# Reshaping a nanobody against a Thauera SRPBCC domain protein

The surface this nanobody covers, on an SRPBCC domain-containing protein from Thauera sp., combines a helical stretch with neighbouring loops. It is rich in leucine and aromatic residues, with a few charged side chains among them.

Target sequence: MLAGNASPRVFREGFFCLRLETEVFVDAPVESVWEILVRVDRYAEWNPALPEAAGEAVVGGELHVLIEWPGLKRDRYRLRVTEVEAGKSFAWLGHFGVRGLMDGLHRFELEPRASGGVVVRQRETFSGLLVPLFAPWLRDNVLRGFVQVNEALRERVESERRAAAS

Starting nanobody: QVQLQESGGGLVQAGGSLRLSCAASGNISGKSVMGWYRQAPGKERELVAGIPLGRAKAYADSVKGRFTISRDNAKNTVYLQMNSLKPEDTAVYYCAVIFGNRRRPGDLDEYWGQGTQVTVSS

Predicted starting complex, target first:
């Protein structure tokens, strides 16, 4: 609680739309967090959900990832980058099967604190025909994985800061 | 295991109506979703309307208020009533039935029809 992390949140935004939100506090300048978030080709070094990742963080660009998640068949995805606002937000859209079946809009948002450090909000909006079938699984399993990714991001940023200071 | 037969496509003037039908053979009761998708030339296939679990209905924003999906479980048939058609509705329309594994979302069984052409002239 005193570490600055809020509890995960779930918003049911309609029968076919579910938004999951998590956050983590990172004791670093926003620029340090941003550099790690946009280096997609290095995600495999720290992001436990994405053991393979490639692509450039430019709007309209394509990312190619291998997703590894408990309870999910390990598989490759093409993601389309939808938002890149330096030091503020980075987002992509992925499709699980055909577009509209299950789509995930993944977003990182960075909020610098006046007292120092950055709150990193990781959110996913799932939408599509399959959402009602998988909503309980999404609530129970995906949020836990996002918390693990958030912790890994913090560890990576803080580790790089320690290395730079030496 | 599931076979889908679409019918009801054709050529229609803008502002007109068509009713698409998709008859499924095999057991599609229980934990399935049925829907209509469309694909215009050079475009990705996209959801038009769907009925997960037989009651709630989903529509693409571009067709809300104009299209109505319905399902007759006794006949294993899903219908798409298309009113106020526009030239941008021109596409091949595909019926799909999808069975989901709620614990492993990547383990979907997808069944697709061969498609039916809808052409809306101005």
């Amino acid at each position: 609680m005193l570490a600055g992390n809020a509890s995960p949140r779930v918003f049911r935004e309609g029968f076919f739309c579910l938004r999951l939100e998590t956050e983590v506090f990172v004791d670093a300048p926003v620029e340090s967090v941003w550099e790690i978030l946009v280096r997609v080709d290095r995600y495999a070094e720290w992001n436990p959900a994405l053991p393979e990742a490639a692509g450039e963080a430019v709007v309209g660009g394509e990312l190619h990832v291998l997703i590894e998640w408990p309870g999910l068949k390990r598989d490759r995805y093409r993601l389309r980058v939808t938002e890149v606002e330096a030091g503020k937000s980075f987002a992509w859209l992925g499709h699980f099967g055909v577009r509209g079946l299950m789509d995930g809009l993944h977003r990182f948002e960075l909020e610098p604190r006046a007292s120092g450090g950055v709150v990193v909000r990781q959110r996913e909006t799932f939408s599509g025909l399959l959402v009602p079938l998988f909503a309980p699984w999404l609530r129970d399993n995906v949020l836990r994985g996002f918390v693990q990714v958030n912790e890994a991001l913090r560890e990576r940023v803080e580790s790089e800061r320690r290395a730079a200071a030496s | 295991q599931v076979q889908l037969q679409e019918s009801g496509g054709g050529l229609v003037q803008a502002g007109g109506s068509l009713r698409l039908s998709c008859a499924a053979s095999g057991n599609i009761s229980g934990k399935s979703v049925m829907g209509w998708y469309r694909q215009a030339p050079g475009k990705e296939r996209e959801l038009v309307a769907g009925i997960p679990l037989g009651r709630a209905k989903a529509y693409a924003d571009s067709v809300k208020g104009r299209f109505t999906i319905s399902r007759d479980n006794a006949k294993n048939t899903v219908y798409l009533q298309m009113n106020s058609l526009k030239p941008e509705d021109t596409a091949v329309y595909y019926c799909a039935v999808i069975f989901g594994n709620r614990r492993r979302p990547g383990d979907l069984d997808e069944y697709w029809g061969q498609g039916t052409q809808v052409t809306v002239s101005s």

All structures and outcomes here are computed, so experiments could tell a different story. Residues are numbered sequentially along each chain, without an antibody numbering scheme. The starting nanobody, which the model cannot place reliably on the target, is the first running best.

## I98W

Replacing Ile98 in the binder's CDR3 with tryptophan is predicted to strengthen binding greatly. The nanobody now has a defined position, with Trp98 resting against the target's Leu101, Leu129 and Leu130. The broad indole ring probably covers this leucine cluster better than isoleucine can, providing an anchor. This candidate becomes the running best.

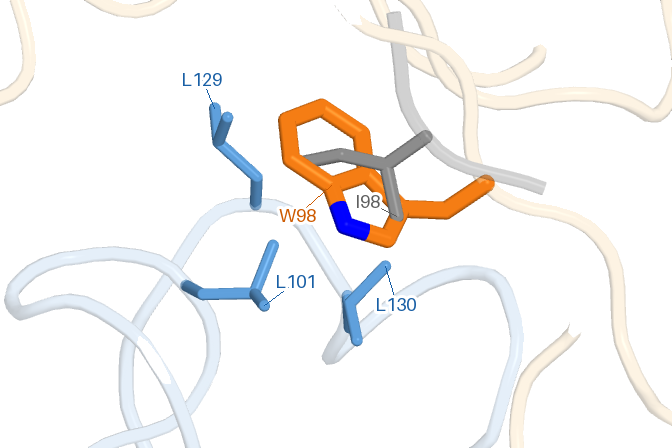
I98W beside target Leu101, Leu129 and Leu130, with the old side chain gray, the new one orange and target residues blue. Dashes in these pictures mark polar contacts in a single prediction; some don't hold up in repeat predictions, and the text doesn't count them.

## V33H and K57F

With V33H in CDR1 and K57F in CDR2, the modelled interface deteriorates sharply. Binder Val33 had nestled against target Leu129, Leu130 and Leu133, while binder Lys57 only grazed target Phe16. The candidate cannot be placed reliably and is dropped. A larger, polar histidine may suit those leucines poorly, but either replacement could be responsible.

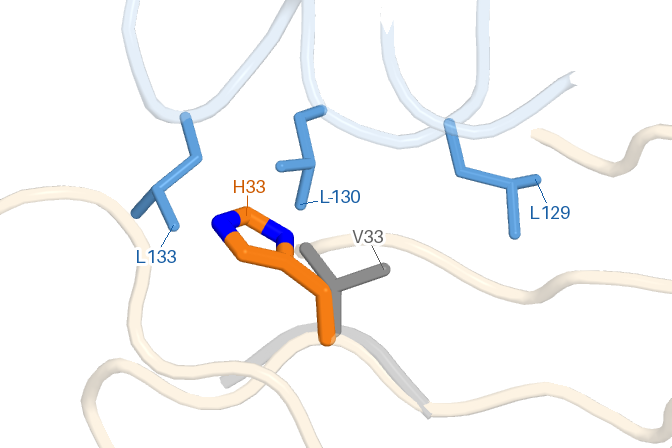
V33H laid onto the earlier design's pose, near target Leu129, Leu130 and Leu133.

## P105I

The CDR3 replacement P105I leaves predicted binding about the same. Proline touched target Trp137, whereas isoleucine meets target Phe96, Met102 and Phe134. Binder Arg104 gains contact with target Gly71, but binder Val33 loses target Leu130. The gains and losses may cancel, and the running best stands.

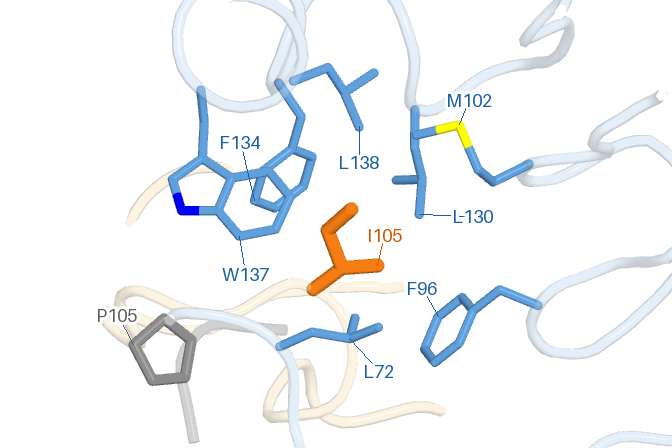
P105I, with the old binder laid onto the new pose, among target Phe96, Met102, Phe134 and Trp137.

## D107P

D107P, also in CDR3, is expected to hurt. Neither side chain holds a steady contact with the target. Elsewhere, binder Arg104 gains target Trp137 and binder Leu53 loses target Leu133. Proline restricts the backbone, so it may bend the loop unfavorably, though the contacts do not settle this. It is not kept.

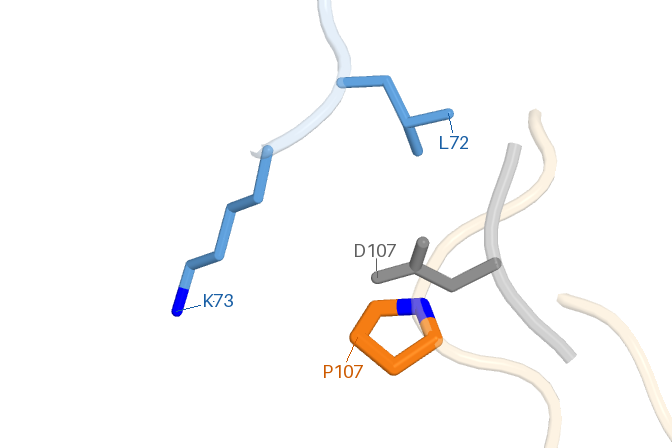
D107P shown with target Leu72 and Lys73.

## G100L and G106S

Together, G100L and G106S in CDR3 make little difference to the modelled interface. Binder Leu100 reaches target Phe134, where glycine had no lasting contact. Binder Ser106 touches target Trp137 but gives up glycine's backbone hydrogen bond to target Gly71.

Binder Leu108 also picks up target Phe96, while binder Val33 and Leu53 lose target Leu130 and Leu133, respectively. The new packing seems merely to offset what is lost, and neither replacement is retained.

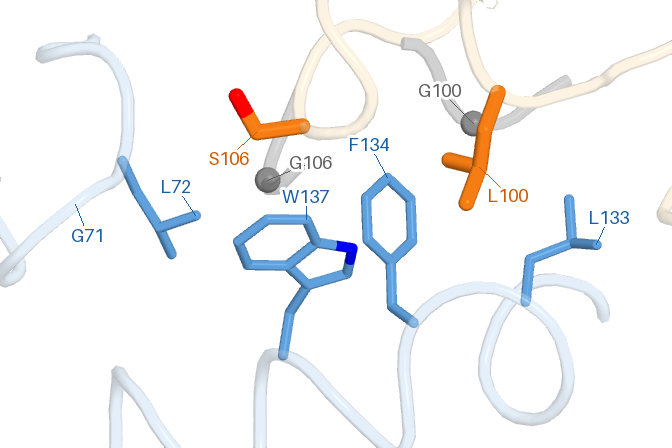
G100L and G106S with target Gly71, Phe134 and Trp137.

## V33Y and G106R

Combining V33Y with G106R is predicted to diminish binding severely. Binder Tyr33 keeps valine's leucine contacts, adds target Pro132 and hydrogen-bonds to the backbone of target Leu133. Binder Arg106 trades the backbone bond with target Gly71 for a salt bridge to target Asp75, and binder Leu53 loses target Leu133.

These attractive contacts do not explain the outcome. Crowding by the tyrosine is possible, but its effect cannot be separated from the arginine's. The pair is discarded.

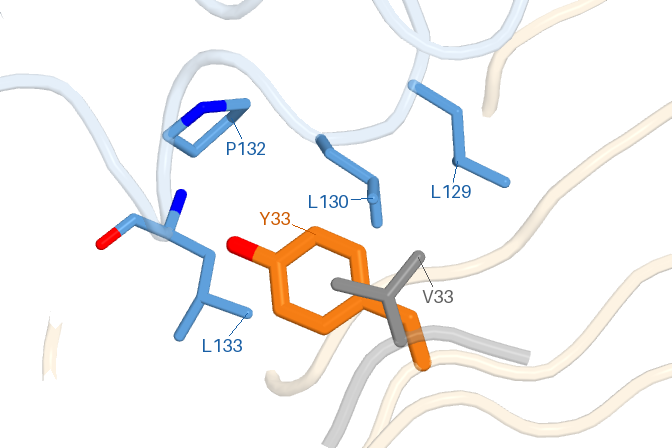
V33Y against target Leu129, Leu130, Pro132 and Leu133.

## P105L and G106D

With P105L and G106D in CDR3, the modelled interface improves. Binder Leu105 lies against target Phe96 and Phe134, in place of proline's contact with target Trp137. Binder Asp106 exchanges the bond to target Gly71 for packing against target Leu72 and Lys73 and a hydrogen bond to the Lys73 backbone. Binder Val33 and Leu53 again lose target Leu130 and Leu133.

Leucine suits an aromatic patch, and aspartate can accept a hydrogen bond from a loop backbone. Isoleucine reached the same phenylalanines without benefit, so either leucine's shape or its new neighbour may matter. Both replacements enter the running best.

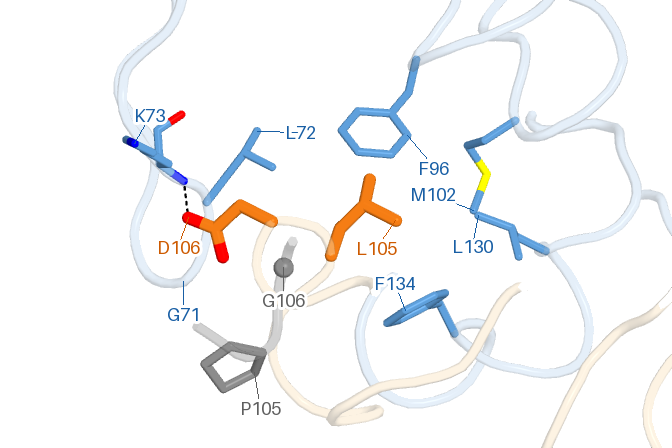
P105L and G106D, with the old binder laid onto the new pose, near target Leu72, Lys73, Phe96 and Phe134.

## E110F

E110F in CDR3 is expected to give a much weaker binder. Glutamate only brushed target Leu101, while phenylalanine packs against it, and binder Arg104 gains a hydrogen bond to the backbone of target Gly71. Nothing in these contacts accounts for the decline. Glutamate may support the loop's shape or favor a partly exposed position, and it stays.

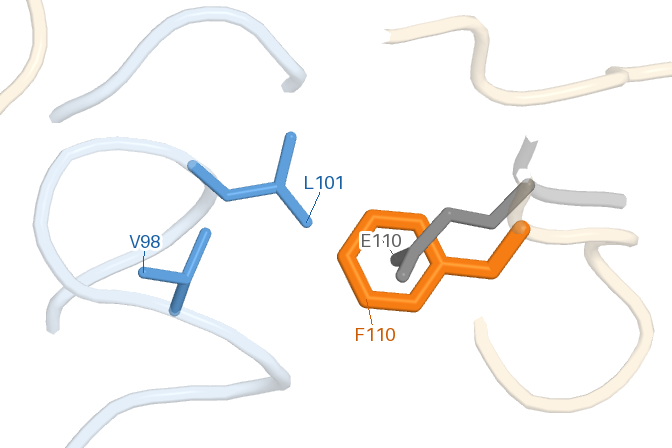
E110F beside target Val98 and Leu101.

## V33W

On its own, V33W in CDR1 is predicted to weaken binding greatly. Valine touched target Leu129, but tryptophan contacts target Leu133 instead. Histidine and tyrosine here also belonged to candidates that fared badly, and this single replacement supports the inference that the site has little room for a ring. Val33 remains.

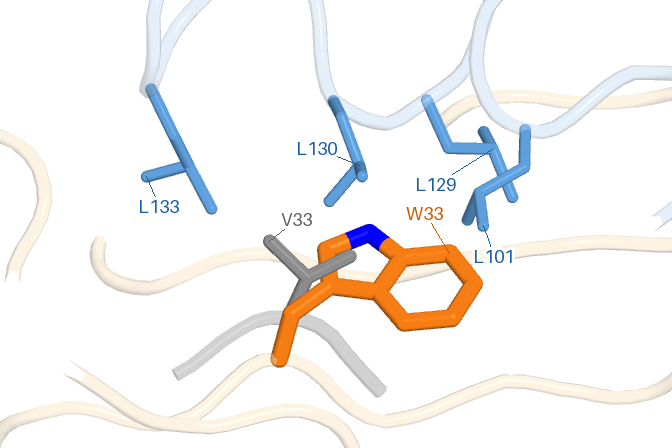
V33W among target Leu101, Leu129, Leu130 and Leu133.

## K31P

K31P in CDR1 is expected neither to help nor to hurt. Proline sits against target Leu133, which lysine scarcely reached. This added nonpolar contact is apparently too minor to matter, so the running best is unchanged.

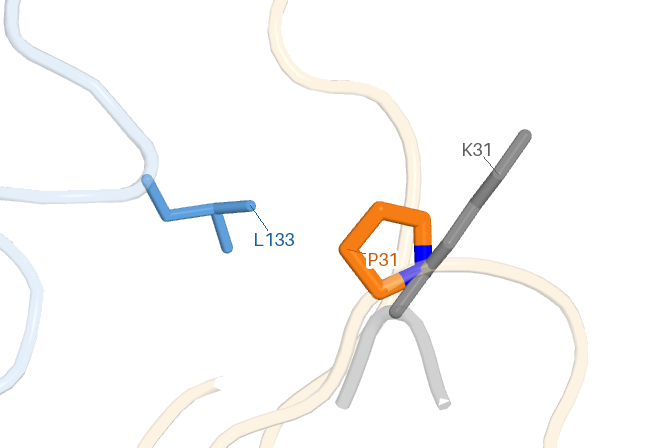
K31P next to target Leu133.

## R103M and L105R

The CDR3 pair R103M and L105R is predicted to diminish binding. Binder Arg103 had a backbone hydrogen bond to target Trp137, whereas methionine packs among target Phe96, Met102, Phe134 and Trp137. Binder Arg105 forms a salt bridge with target Asp75, abandoning leucine's phenylalanine contacts, and binder Leu108 loses target Leu130.

Methionine thus takes over the aromatic patch, perhaps at the cost of rearranging the loop. Neither replacement can be blamed alone, and both are set aside.

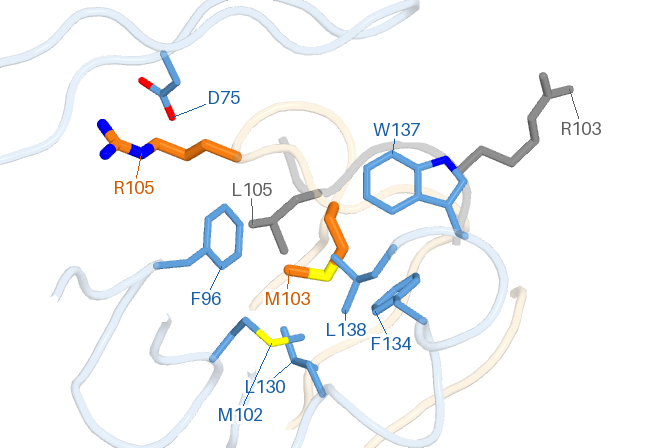
R103M and L105R, with the old binder laid onto the new pose, near target Asp75, Phe96, Phe134 and Trp137.

## R104H and L108F

The modelled interface deteriorates with R104H and L108F in CDR3. Binder Arg104 only skimmed target Gly71 and Phe134, while histidine touches Gly71 and hydrogen-bonds to its backbone. Binder Phe108 retains leucine's contact with target Leu130 but swaps target Phe134 for Leu101.

Binder Asp106 also ends up near target Asp75. Repulsion between these acids, or the lost Phe134 contact, could outweigh the new bond. The pair is not carried forward.

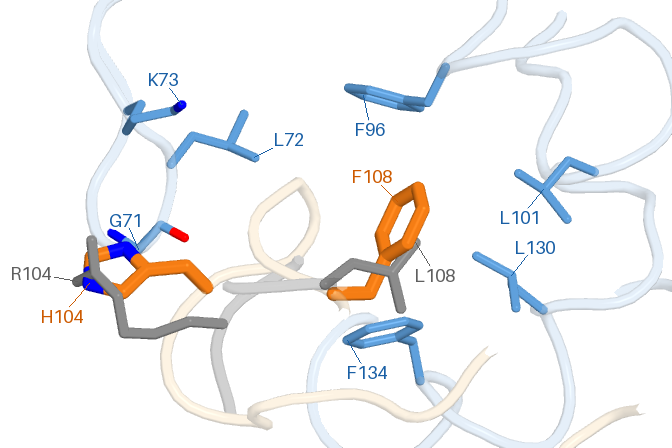
R104H and L108F with target Gly71, Leu101, Leu130 and Phe134.

## R102V

Predicted binding holds steady with R102V in CDR3. Both side chains lean on target Leu133, and binder Asp106 gains packing and a backbone hydrogen bond with target Gly71. In this setting, arginine's nonpolar stem may do much the same job as valine. Arg102 stays in the running best.

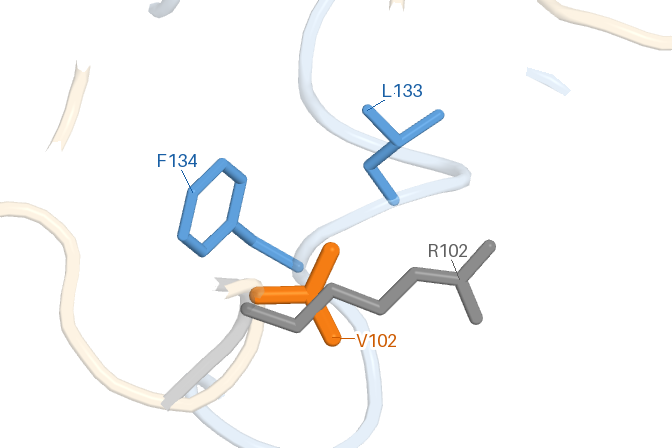
R102V beside target Leu133 and Phe134.

## G50W and D106F

G50W in CDR2 with D106F in CDR3 is expected to hurt badly. Binder Gly50 had lain just within reach of target Leu129, and binder Asp106 had engaged target Leu72 and Lys73. The model now finds no dependable placement. Tryptophan may not fit where glycine sat, and phenylalanine lacks aspartate's hydrogen-bonding side chain. Either could contribute, and both are dropped.

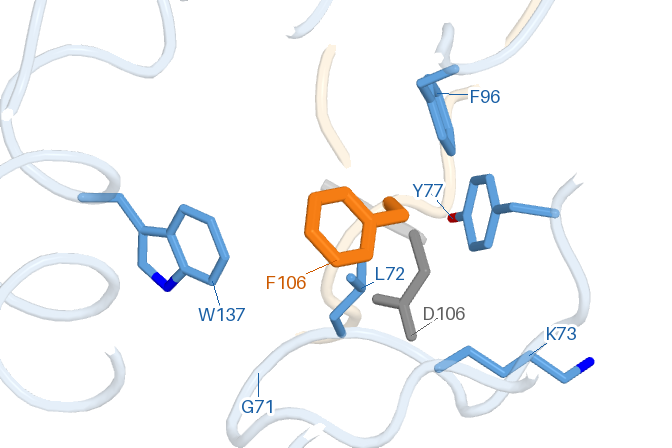
D106F laid onto the earlier design's pose, near target Gly71, Leu72 and Lys73.

## P52S

P52S in CDR2 is predicted to boost binding. Proline rested on target Phe16, whereas serine touches target Phe15. Meanwhile, binder Arg102 gains hydrogen bonds to the backbones of target Pro132 and Leu133 and packs against target Pro136. Removing proline's constraint may let the nanobody settle more closely against the helix, making the benefit partly indirect. This candidate becomes the running best.

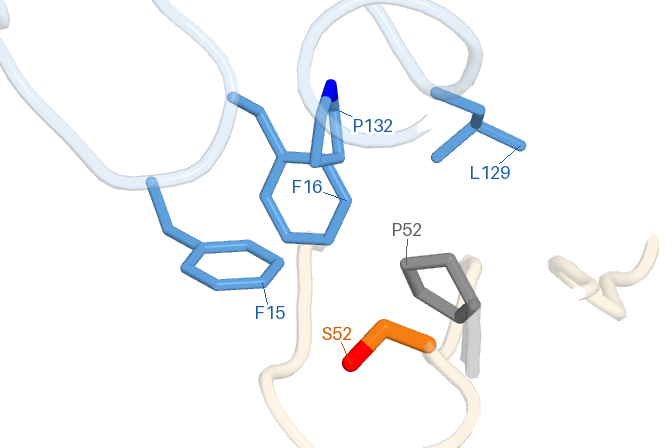
P52S with target Phe15, Phe16, Leu129 and Pro132.

## The resulting design

The best design overall carries P52S, I98W, P105L and G106D. It is expected to be a far stronger binder than the start, and its interface is modelled with confidence.

Final nanobody: QVQLQESGGGLVQAGGSLRLSCAASGNISGKSVMGWYRQAPGKERELVAGISLGRAKAYADSVKGRFTISRDNAKNTVYLQMNSLKPEDTAVYYCAVWFGNRRRLDDLDEYWGQGTQVTVSS

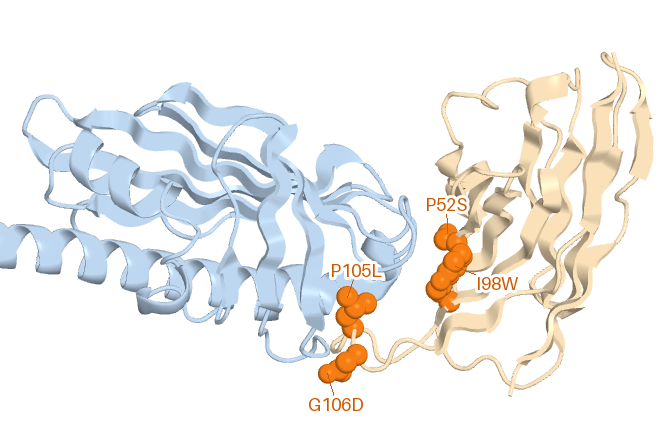
The final complex, with the target pale blue, the binder pale orange and side chains that differ from the start as orange spheres.

## What this target wants

The predictions favor a hydrophobic centre built on CDR3. A large aromatic side chain at binder position 98 covers target Leu101, Leu129 and Leu130. Binder Leu105 and Leu108 meet target Phe96 and Phe134, while a compact valine at binder position 33 fits beside target Leu129.

Around that centre, the modelled polar contacts are mostly to the target's backbone. Binder Asp106 lies along the target loop from Gly71 to Lys73, and binder Arg102 bonds to the helix at target Pro132, Leu133 and Trp137. Serine is preferred to proline at binder position 52, where it joins binder Ala56 and Ala58 in covering target Phe15 and Phe16. The framework contributes too, though untested by replacement: binder Tyr37 and Trp112 touch target Val98, binder Leu47 meets target Leu129, and binder Glu44 pairs with target Arg99.

The predictions argue against rings at binder position 33, proline at 107 and phenylalanine at 110. With less certainty, since they came in pairs, they also disfavor bulk at 50 or 106, phenylalanine at 108 and arginines reaching for target Asp75. An extra contact appears worthwhile only when the surrounding fit is preserved.